# Designing a nanobody against a Paenibacillus AraC/XylS-type protein

The target was an HTH AraC/XylS-type domain-containing protein from an unclassified Paenibacillus.

Target sequence: MDWLARMNRAMDYIEMNLTEEIEVDKVAQKACCSSHQFLRMFSYITNVTLTEYIRRRRLTLAAIDLQNNKAKVIDIAFKYGYESPVIFVRAFQLMHGVTPAKVRQEVIELKAYPRLSFHN

Starting nanobody, numbered sequentially: QVQLVESGGGLVQAGGSLRLSCAASGRTSFIGEMAWFRQAPGKEREFVAAVERSGTTYYADSVKGRFTISRDNAKNTVFLQMNSLKPEDTAVYYCAAEDELSLSGPNGEYDYWGQGTQVTVSS

Structure prediction before any mutation:
């Protein structure tokens, strides 16, 4: 299995588990390498850390959930693994520039951070 | 383990400037986001600023335009340049860092914390 296929398998695992706990060891296992090797390769290729990528993806999906008006803000925070609504609101506002409440009340276009895939 | 040591605090007059530094030592190869928090007496610890290893920065509204966070990735050091200081900025300032190996940062608390440095702004 080539290097690109292994990295994309790791990305599939991350994307399938954005609402669950993600462990670096398991991500690296999908890429058939050590945690240290995976983190170095990921940062080198993407110019962001794995933690930054996961944060961006979770907060993007949270914004979509808020715009669909399907769940309370507290439930969306817990869905994406935040221990408290206060921490979620802070992270959301820092990344999106607006509060979750404002996104729910208004039609606002937000910058979305799409999943990454690796190609030749 | 990672150890964080803050420096650069002190007493300054309102309108003045200070630059805080925080150096990480130990197992530093996988330090992710670094941040500054502050805590005034009788108040809860509050977020001030953060910087990703990529260079992306975040600021609390109360400090935007006055404070600048930066980092030196080679030295695992984060800085906070504080300009136009107000008495309301008086607090103990804490450095915090996330560990990429634990993936704890996206969900709240940072993995490592310094002991803090006092900043006092006199009127």
């Amino acid at each position: 299995m080539d290097w690109l296929a292994r990295m994309n398998r790791a990305m599939d695992y991350i994307e399938m588990n954005l609402t669950e706990e993600i462990e670096v060891d398991k991500v690296a296992q999908k890429a058939c390498c050590s945690s240290h090797q995976f983190l170095r390769m990921f940062s080198y290729i993407t110019n962001v850390t794995l933690t930054e990528y996961i944060r961006r993806r979770r907060l993007t999906l949270a914004a979509i959930d808020l715009q669909n008006n399907k769940a309370k803000v507290i439930d969306i925070a817990f869905k994406y693994g935040y221990e408290s609504p206060v921490i979620f609101v802070r992270a959301f506002q820092l990344m999106h520039g607006v509060t979750p409440a404002k996104v729910r009340q208004e039609v606002i276009e937000l910058k979305a951070y799409p999943r990454l895939s690796f190609h030749n | 383990q990672v150890q964080l040591v803050e420096s650069g605090g002190g007493l300054v007059q309102a309108g003045g400037s200070l630059r805080l530094s925080c150096a990480a030592s130990g197992r530093t190869s996988f330090i992710g986001e670094m941040a500054w928090f502050r805590q005034a007496p009788g108040k809860e610890r509050e977020f001030v600023a953060a910087v990703e290893r990529s260079g992306t920065t975040y600021y609390a509204d109360s400090v935007k335009g006055r404070f600048t966070i930066s980092r030196d990735n080679a030295k695992n050091t984060v800085f906070l340049q504080m300009n136009s200081l107000k008495p309301e900025d008086t607090a103990v300032y804490y450095c915090a860092a996330e560990d990429e190996l634990s993936l704890s940062g996206p969900n709240g608390e940072y993995d490592y914390w310094g002991q803090g440095t006092q900043v006092t702004v006199s009127s």

All structures and effects on binding described here were computed, not measured.

## Phenylalanine, aspartate and glycine in place of Ser29, Glu33 and Asn107

Together, these substitutions greatly reduced predicted binding. Originally, Ser29 in CDR1 had no stable contact, Glu33 formed a salt bridge with target Arg55, and Asn107 in CDR3 rested against target Gly81. The candidate had no reliable pose, so the loss could not be traced to one change.

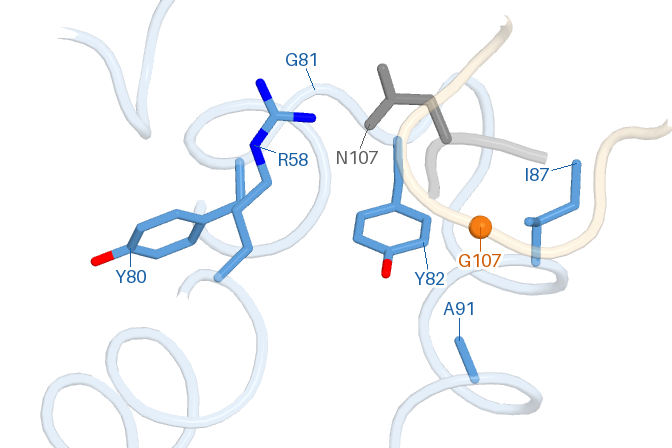
Glycine in place of Asn107, overlaid on the earlier pose near target Gly81 and Tyr82, with the old side chain gray, the new orange and target residues blue. These views use one predicted model apiece and draw its polar contacts as dashes; the text counts only contacts that most of the models share.

## Phenylalanine in place of Ser29

Phe29 alone was expected to reduce affinity sharply, and again the binding position was uncertain. Serine had no lasting contact to lose, so the contacts offered no explanation. The starting nanobody remained the working design.

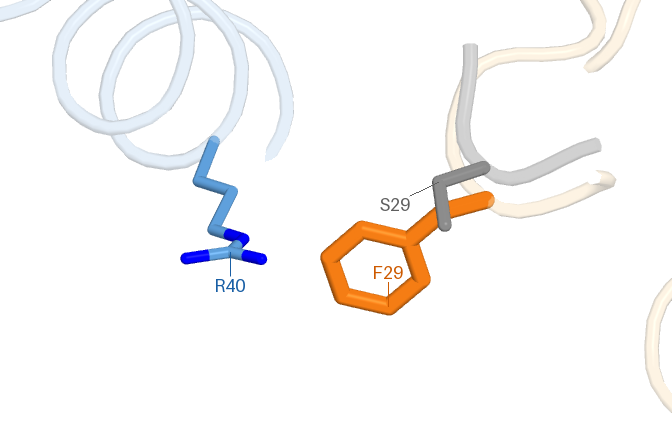
Phenylalanine in place of Ser29, near target Arg40.

## Tryptophan, asparagine and arginine in place of Arg53, Glu98 and Asn107

Predicted binding improved with this trio, which became the working design. In CDR2, Arg53 had hydrogen-bonded to target Ser43 and touched Thr49. Trp53 lay across target Ser43, Asn47, Val48 and Thr49, a patch that plausibly suited a broad ring. Neighboring binder Ser54 also gained contacts with target Val48 and Glu52.

In CDR3, Asn98 gave up glutamate's salt bridge to target Arg55, while Arg107 kept the contact with target Gly81. No single substitution could be credited.

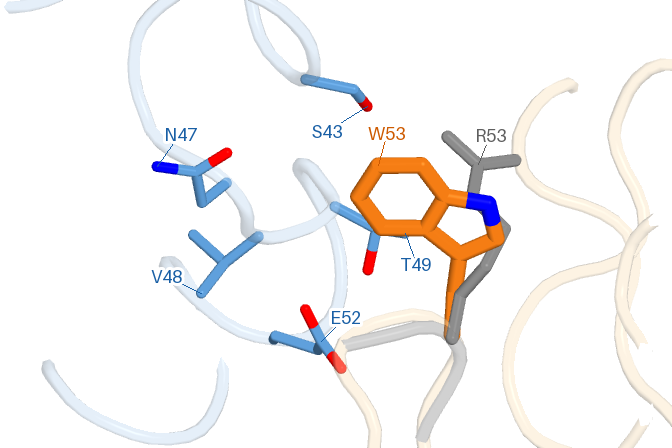
Tryptophan in place of Arg53, with target Ser43, Asn47, Val48 and Thr49.

## Arginine, glutamate and lysine in place of Tyr58, Gly105 and Arg107

This combination was expected to reduce affinity severely. Tyr58 in CDR2 had packed against target Leu94, Gly105 in CDR3 had grazed target Thr51 and Arg55, and Arg107 had met target Gly81. Losing an aromatic partner for leucine may have hurt, but no dependable pose emerged to show it.

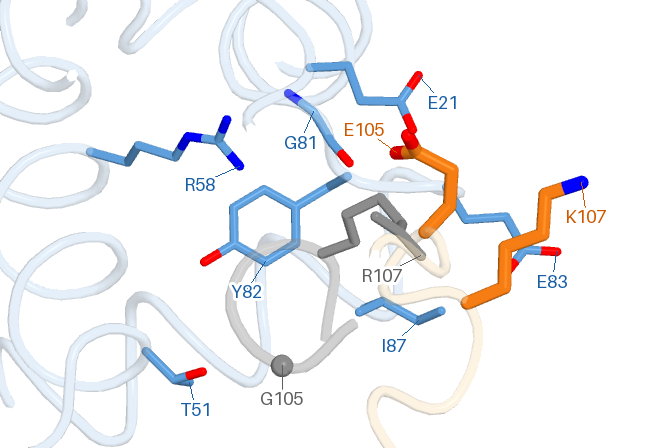
Lysine and glutamate in place of Arg107 and Gly105, overlaid on the earlier pose near target Thr51, Arg58 and Gly81.

## Phenylalanine in place of Ser29, with Trp53 present

In the updated working design, Phe29 again caused a large drop in predicted binding. Serine still lacked a steady partner, and the candidate could not be placed with confidence.

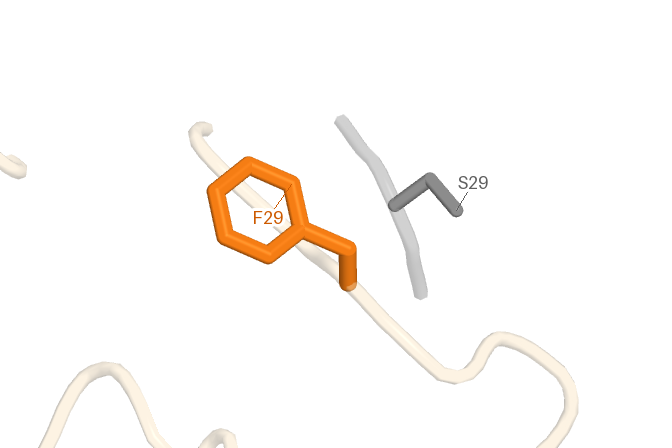
Phenylalanine in place of Ser29, overlaid on the earlier pose, with no target residue close enough to draw.

## Tryptophan, arginine and glutamine in place of Thr56, Gly105 and Pro106

Predicted binding was reduced for this candidate. Trp56 in CDR2 lost threonine's hydrogen bond to target Arg56. Arg105 packed against target Thr51 but brought positive charge close to target Arg55. Gln106 traded proline's packing on target Thr51 and Ile54 for hydrogen bonds to Arg58 and the Ile22 backbone.

Binder Arg107 gained a salt bridge to target Glu21, but repulsion and lost packing, including some by binder Leu103, may have outweighed the new bonds.

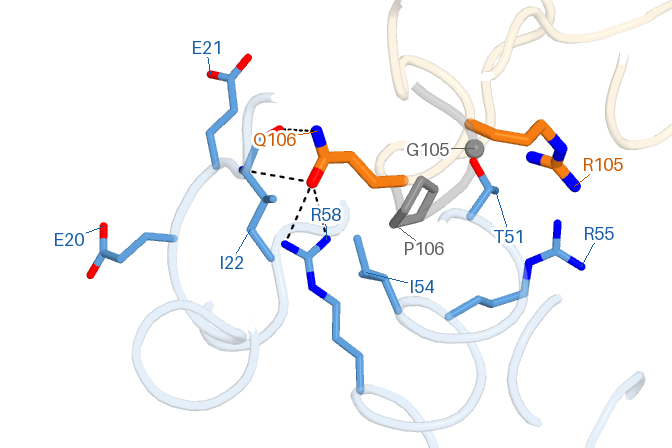
Glutamine and arginine in place of Pro106 and Gly105, near target Ile22, Thr51, Arg55 and Arg58.

## Glycine in place of Arg107

With Gly107, predicted binding fell steeply. Arginine had packed against target Gly81, whereas glycine only brushed target Ile87 and Arg90. Binder Pro106 also came away from target Thr51 and Ile54, suggesting that a flexible glycine unsettled this stretch of CDR3.

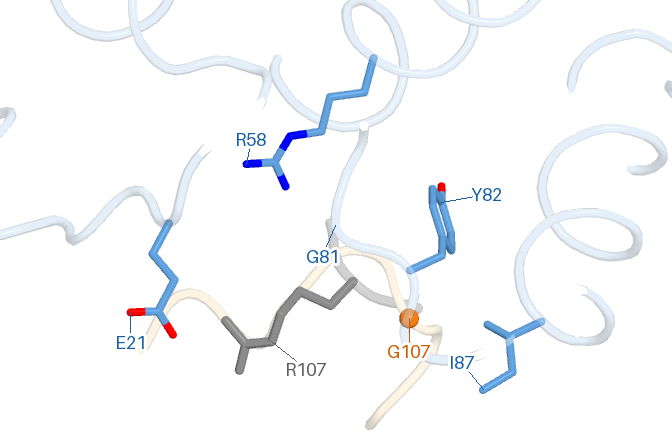
Glycine in place of Arg107, near target Gly81, Tyr82 and Ile87.

## Leucine, phenylalanine and lysine in place of Phe30, Ser54 and Pro106

These three substitutions were expected to reduce affinity. Phe30 in CDR1 had covered target His36, Leu39 and Arg40, but leucine reached only His36. Lys106 lost proline's packing and found no regular partner.

Phe54 gave up serine's hydrogen bonds to target Glu52 and occupied the Ser43 to Thr49 patch, where binder Trp53 lost most of its hold. The two rings apparently competed for one surface.

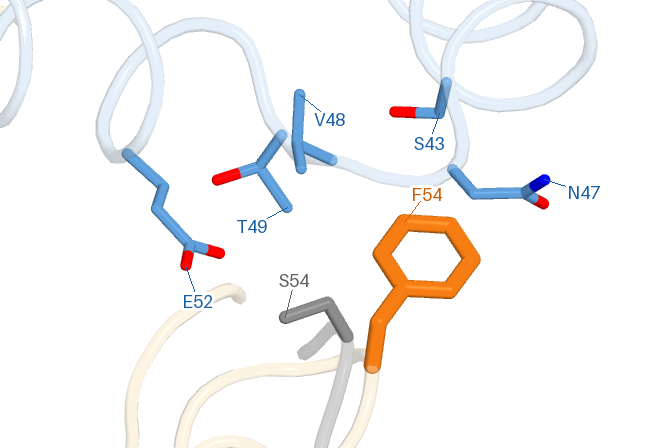
Phenylalanine in place of Ser54, with target Ser43, Asn47, Val48, Thr49 and Glu52.

## Leucine in place of Phe30

Leu30 by itself also reduced predicted binding. It touched target His36 and Leu39 but missed Arg40, and binder Leu101 lost contact with target His36. A new hydrogen bond from binder Ser29 to that histidine did not compensate. The larger, flat ring probably covered this helix face better.

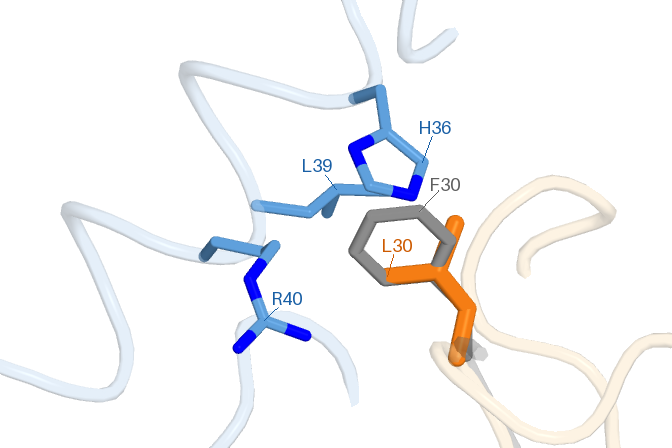
Leucine in place of Phe30, with target His36, Leu39 and Arg40.

## Tryptophan in place of Glu52

A large loss of affinity was predicted for Trp52 in CDR2. The binder's glutamate had sat near the target's like-charged Glu52, but it had also formed a salt bridge with target Arg55. Tryptophan removed both interactions and packed on target Asn47, Val48, Thr49 and Glu52. Binder Trp53 lost target Val48 and Ser54 lost a backbone hydrogen bond, so crowding likely added to the cost.

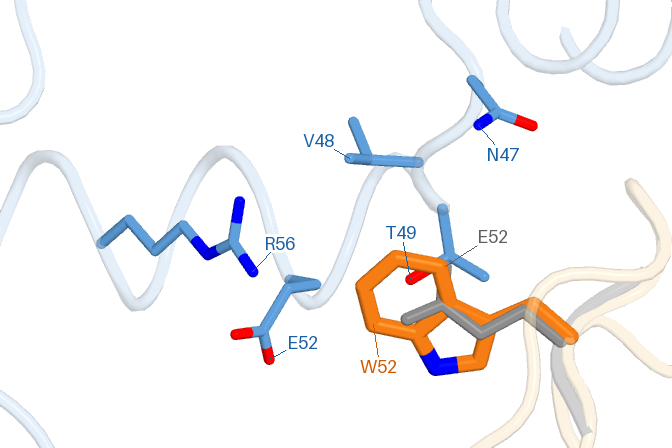
Tryptophan in place of Glu52, with the old binder overlaid on the new pose near target Asn47, Val48, Thr49 and Glu52.

## Methionine in place of Glu52

Predicted binding was reduced with Met52. It still packed against target Glu52 but could not pair with Arg55, and binder Ser54 and Thr56 each lost a hydrogen bond. Both neutral replacements suggested that the salt bridge was worth more than relief from the nearby negative charge.

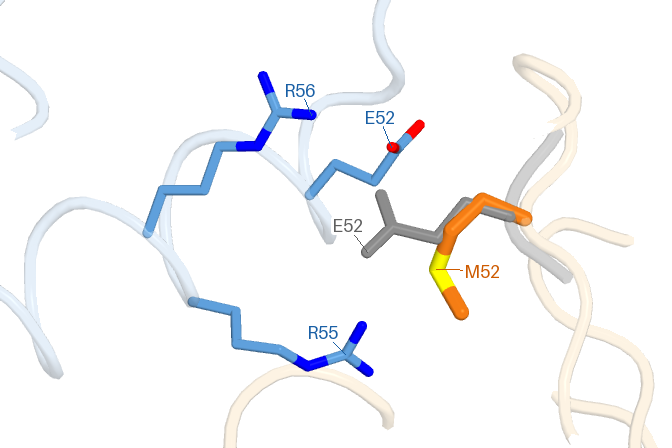
Methionine in place of Glu52, with target Glu52, Arg55 and Arg56.

## Alanine in place of Pro106

Ala106 was expected to enhance affinity and joined the working design. Proline had packed on target Thr51 and Ile54. Alanine kept the Ile54 contact and added a backbone hydrogen bond to target Arg58. Removing the ring may have let the backbone adjust while preserving a nonpolar contact that glutamine and lysine had lacked.

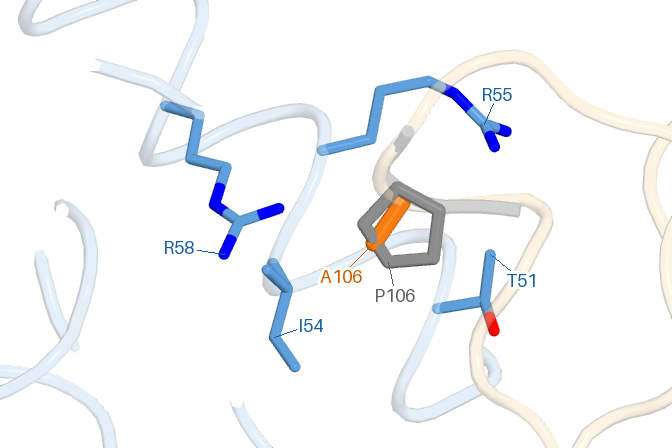
Alanine in place of Pro106, with target Thr51, Ile54, Arg55 and Arg58.

## Phenylalanine in place of Ser29, with Ala106 present

Once more, Phe29 greatly reduced predicted binding. Serine had lightly touched target Arg40, while phenylalanine made no consistent contact. Binder Phe30 lost target Arg40, and Trp53 and Ser54 lost target Val48, although binder Glu52 gained a salt bridge to target Arg56. The extra bulk may have shifted CDR1 and the adjacent loop.

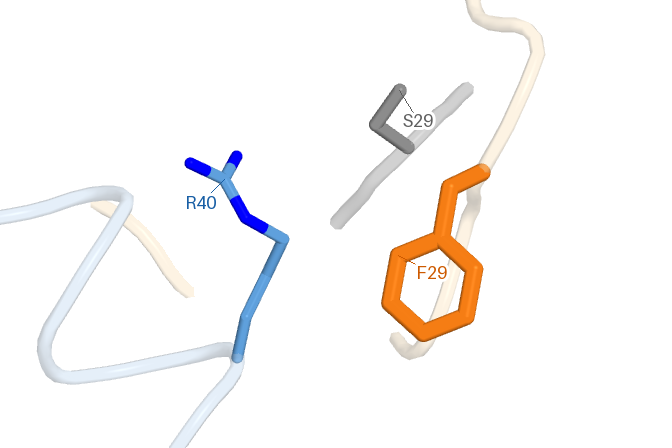
Phenylalanine in place of Ser29, near target Arg40.

## Tyrosine in place of Leu101

Tyr101 in CDR3 left predicted binding essentially unchanged and was not kept. Leucine had contacted target His36 and Leu39, and tyrosine contacted Ser35 and Leu39. Either side chain seemed able to cover the target's leucine.

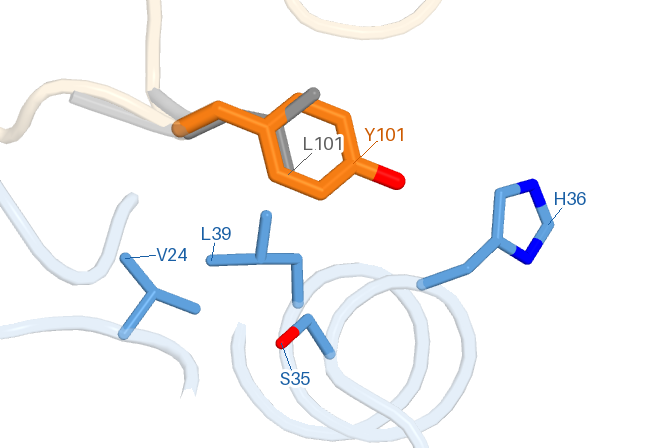
Tyrosine in place of Leu101, with target Ser35, His36 and Leu39.

## Proline, threonine and alanine in place of Ser54, Tyr58 and Gly105

This set was expected to reduce affinity substantially. Pro54 lost serine's contact with target Val48 and its hydrogen bonds to target Glu52, and Thr58 no longer reached target Leu94. Ala105 retained the backbone hydrogen bond that glycine now made to target Arg55. Binder Trp53 also lost packing, which pointed to a disturbed CDR2 without isolating the cause.

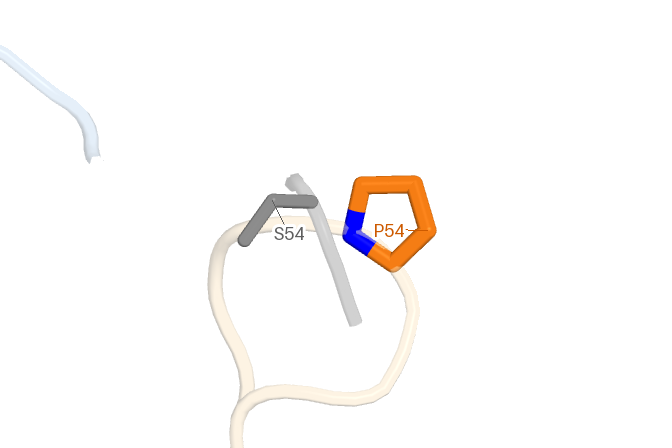
Proline in place of Ser54, with the old binder overlaid on the new pose and no target residue close enough to draw.

## Valine in place of Tyr59

Predicted binding stayed about the same with Val59 in CDR2, so tyrosine was retained. Both residues only skimmed target Leu94, consistent with a peripheral position. Binder Glu100 lost a hydrogen bond to target Thr49 at no evident cost.

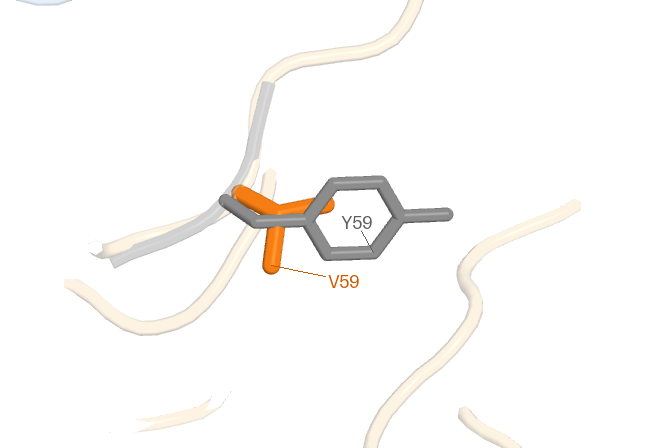
Valine in place of Tyr59, with no target residue close enough to draw.

## Aspartate in place of Glu33

Asp33 improved predicted binding and was carried forward. The shorter acid kept the salt bridge to target Arg55, though it lay near the target's negative Glu52. Binder Glu52 gained a second salt bridge, to target Arg56, and Trp53 gained a backbone hydrogen bond to target Glu52. Shortening the side chain may have let CDR2 settle more closely.

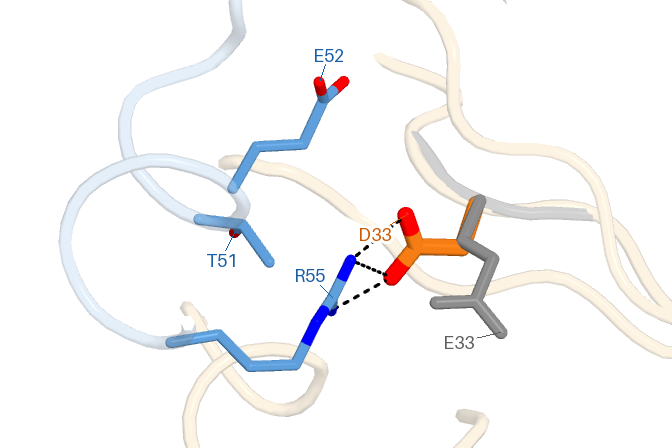
Aspartate in place of Glu33, with target Thr51, Glu52 and Arg55.

## What this target wants from a binder

The best design carried Asp33, Trp53, Asn98, Ala106 and Arg107. Its predicted binding was far better than the starting nanobody's, and its interface was modelled with confidence.

Final sequence: QVQLVESGGGLVQAGGSLRLSCAASGRTSFIGDMAWFRQAPGKEREFVAAVEWSGTTYYADSVKGRFTISRDNAKNTVFLQMNSLKPEDTAVYYCAANDELSLSGARGEYDYWGQGTQVTVSS

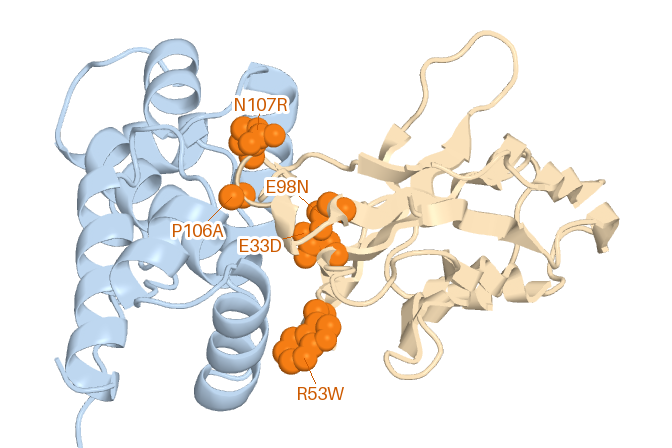
The final complex, with the target pale blue, the binder pale orange and side chains that differ from the start as orange spheres.

The predictions favored acids at binder positions 33 and 52, both facing target Arg55, with Glu52 also reaching target Arg56. They favored phenylalanine at 30 against target His36, Leu39 and Arg40. Tryptophan at 53 on the target's Ser43 to Thr49 patch, a hydrogen-bonding serine at 54 and tyrosine at 58 against target Leu94 also appeared suitable, though none was tested alone.

In CDR3, the models favored a small alanine at 106, beside target Ile54 and Arg58, and arginine over glycine at 107. Binder Leu103 nestled among target Ile22, Val24, Leu50 and Ile54 but was never varied. Positions 59 and 101 tolerated the replacements tried.

The predictions argued against phenylalanine at 29, leucine at 30, neutral residues at 52 and glycine at 107. Less directly, they discouraged a second ring beside Trp53 and positive charge near target Arg55.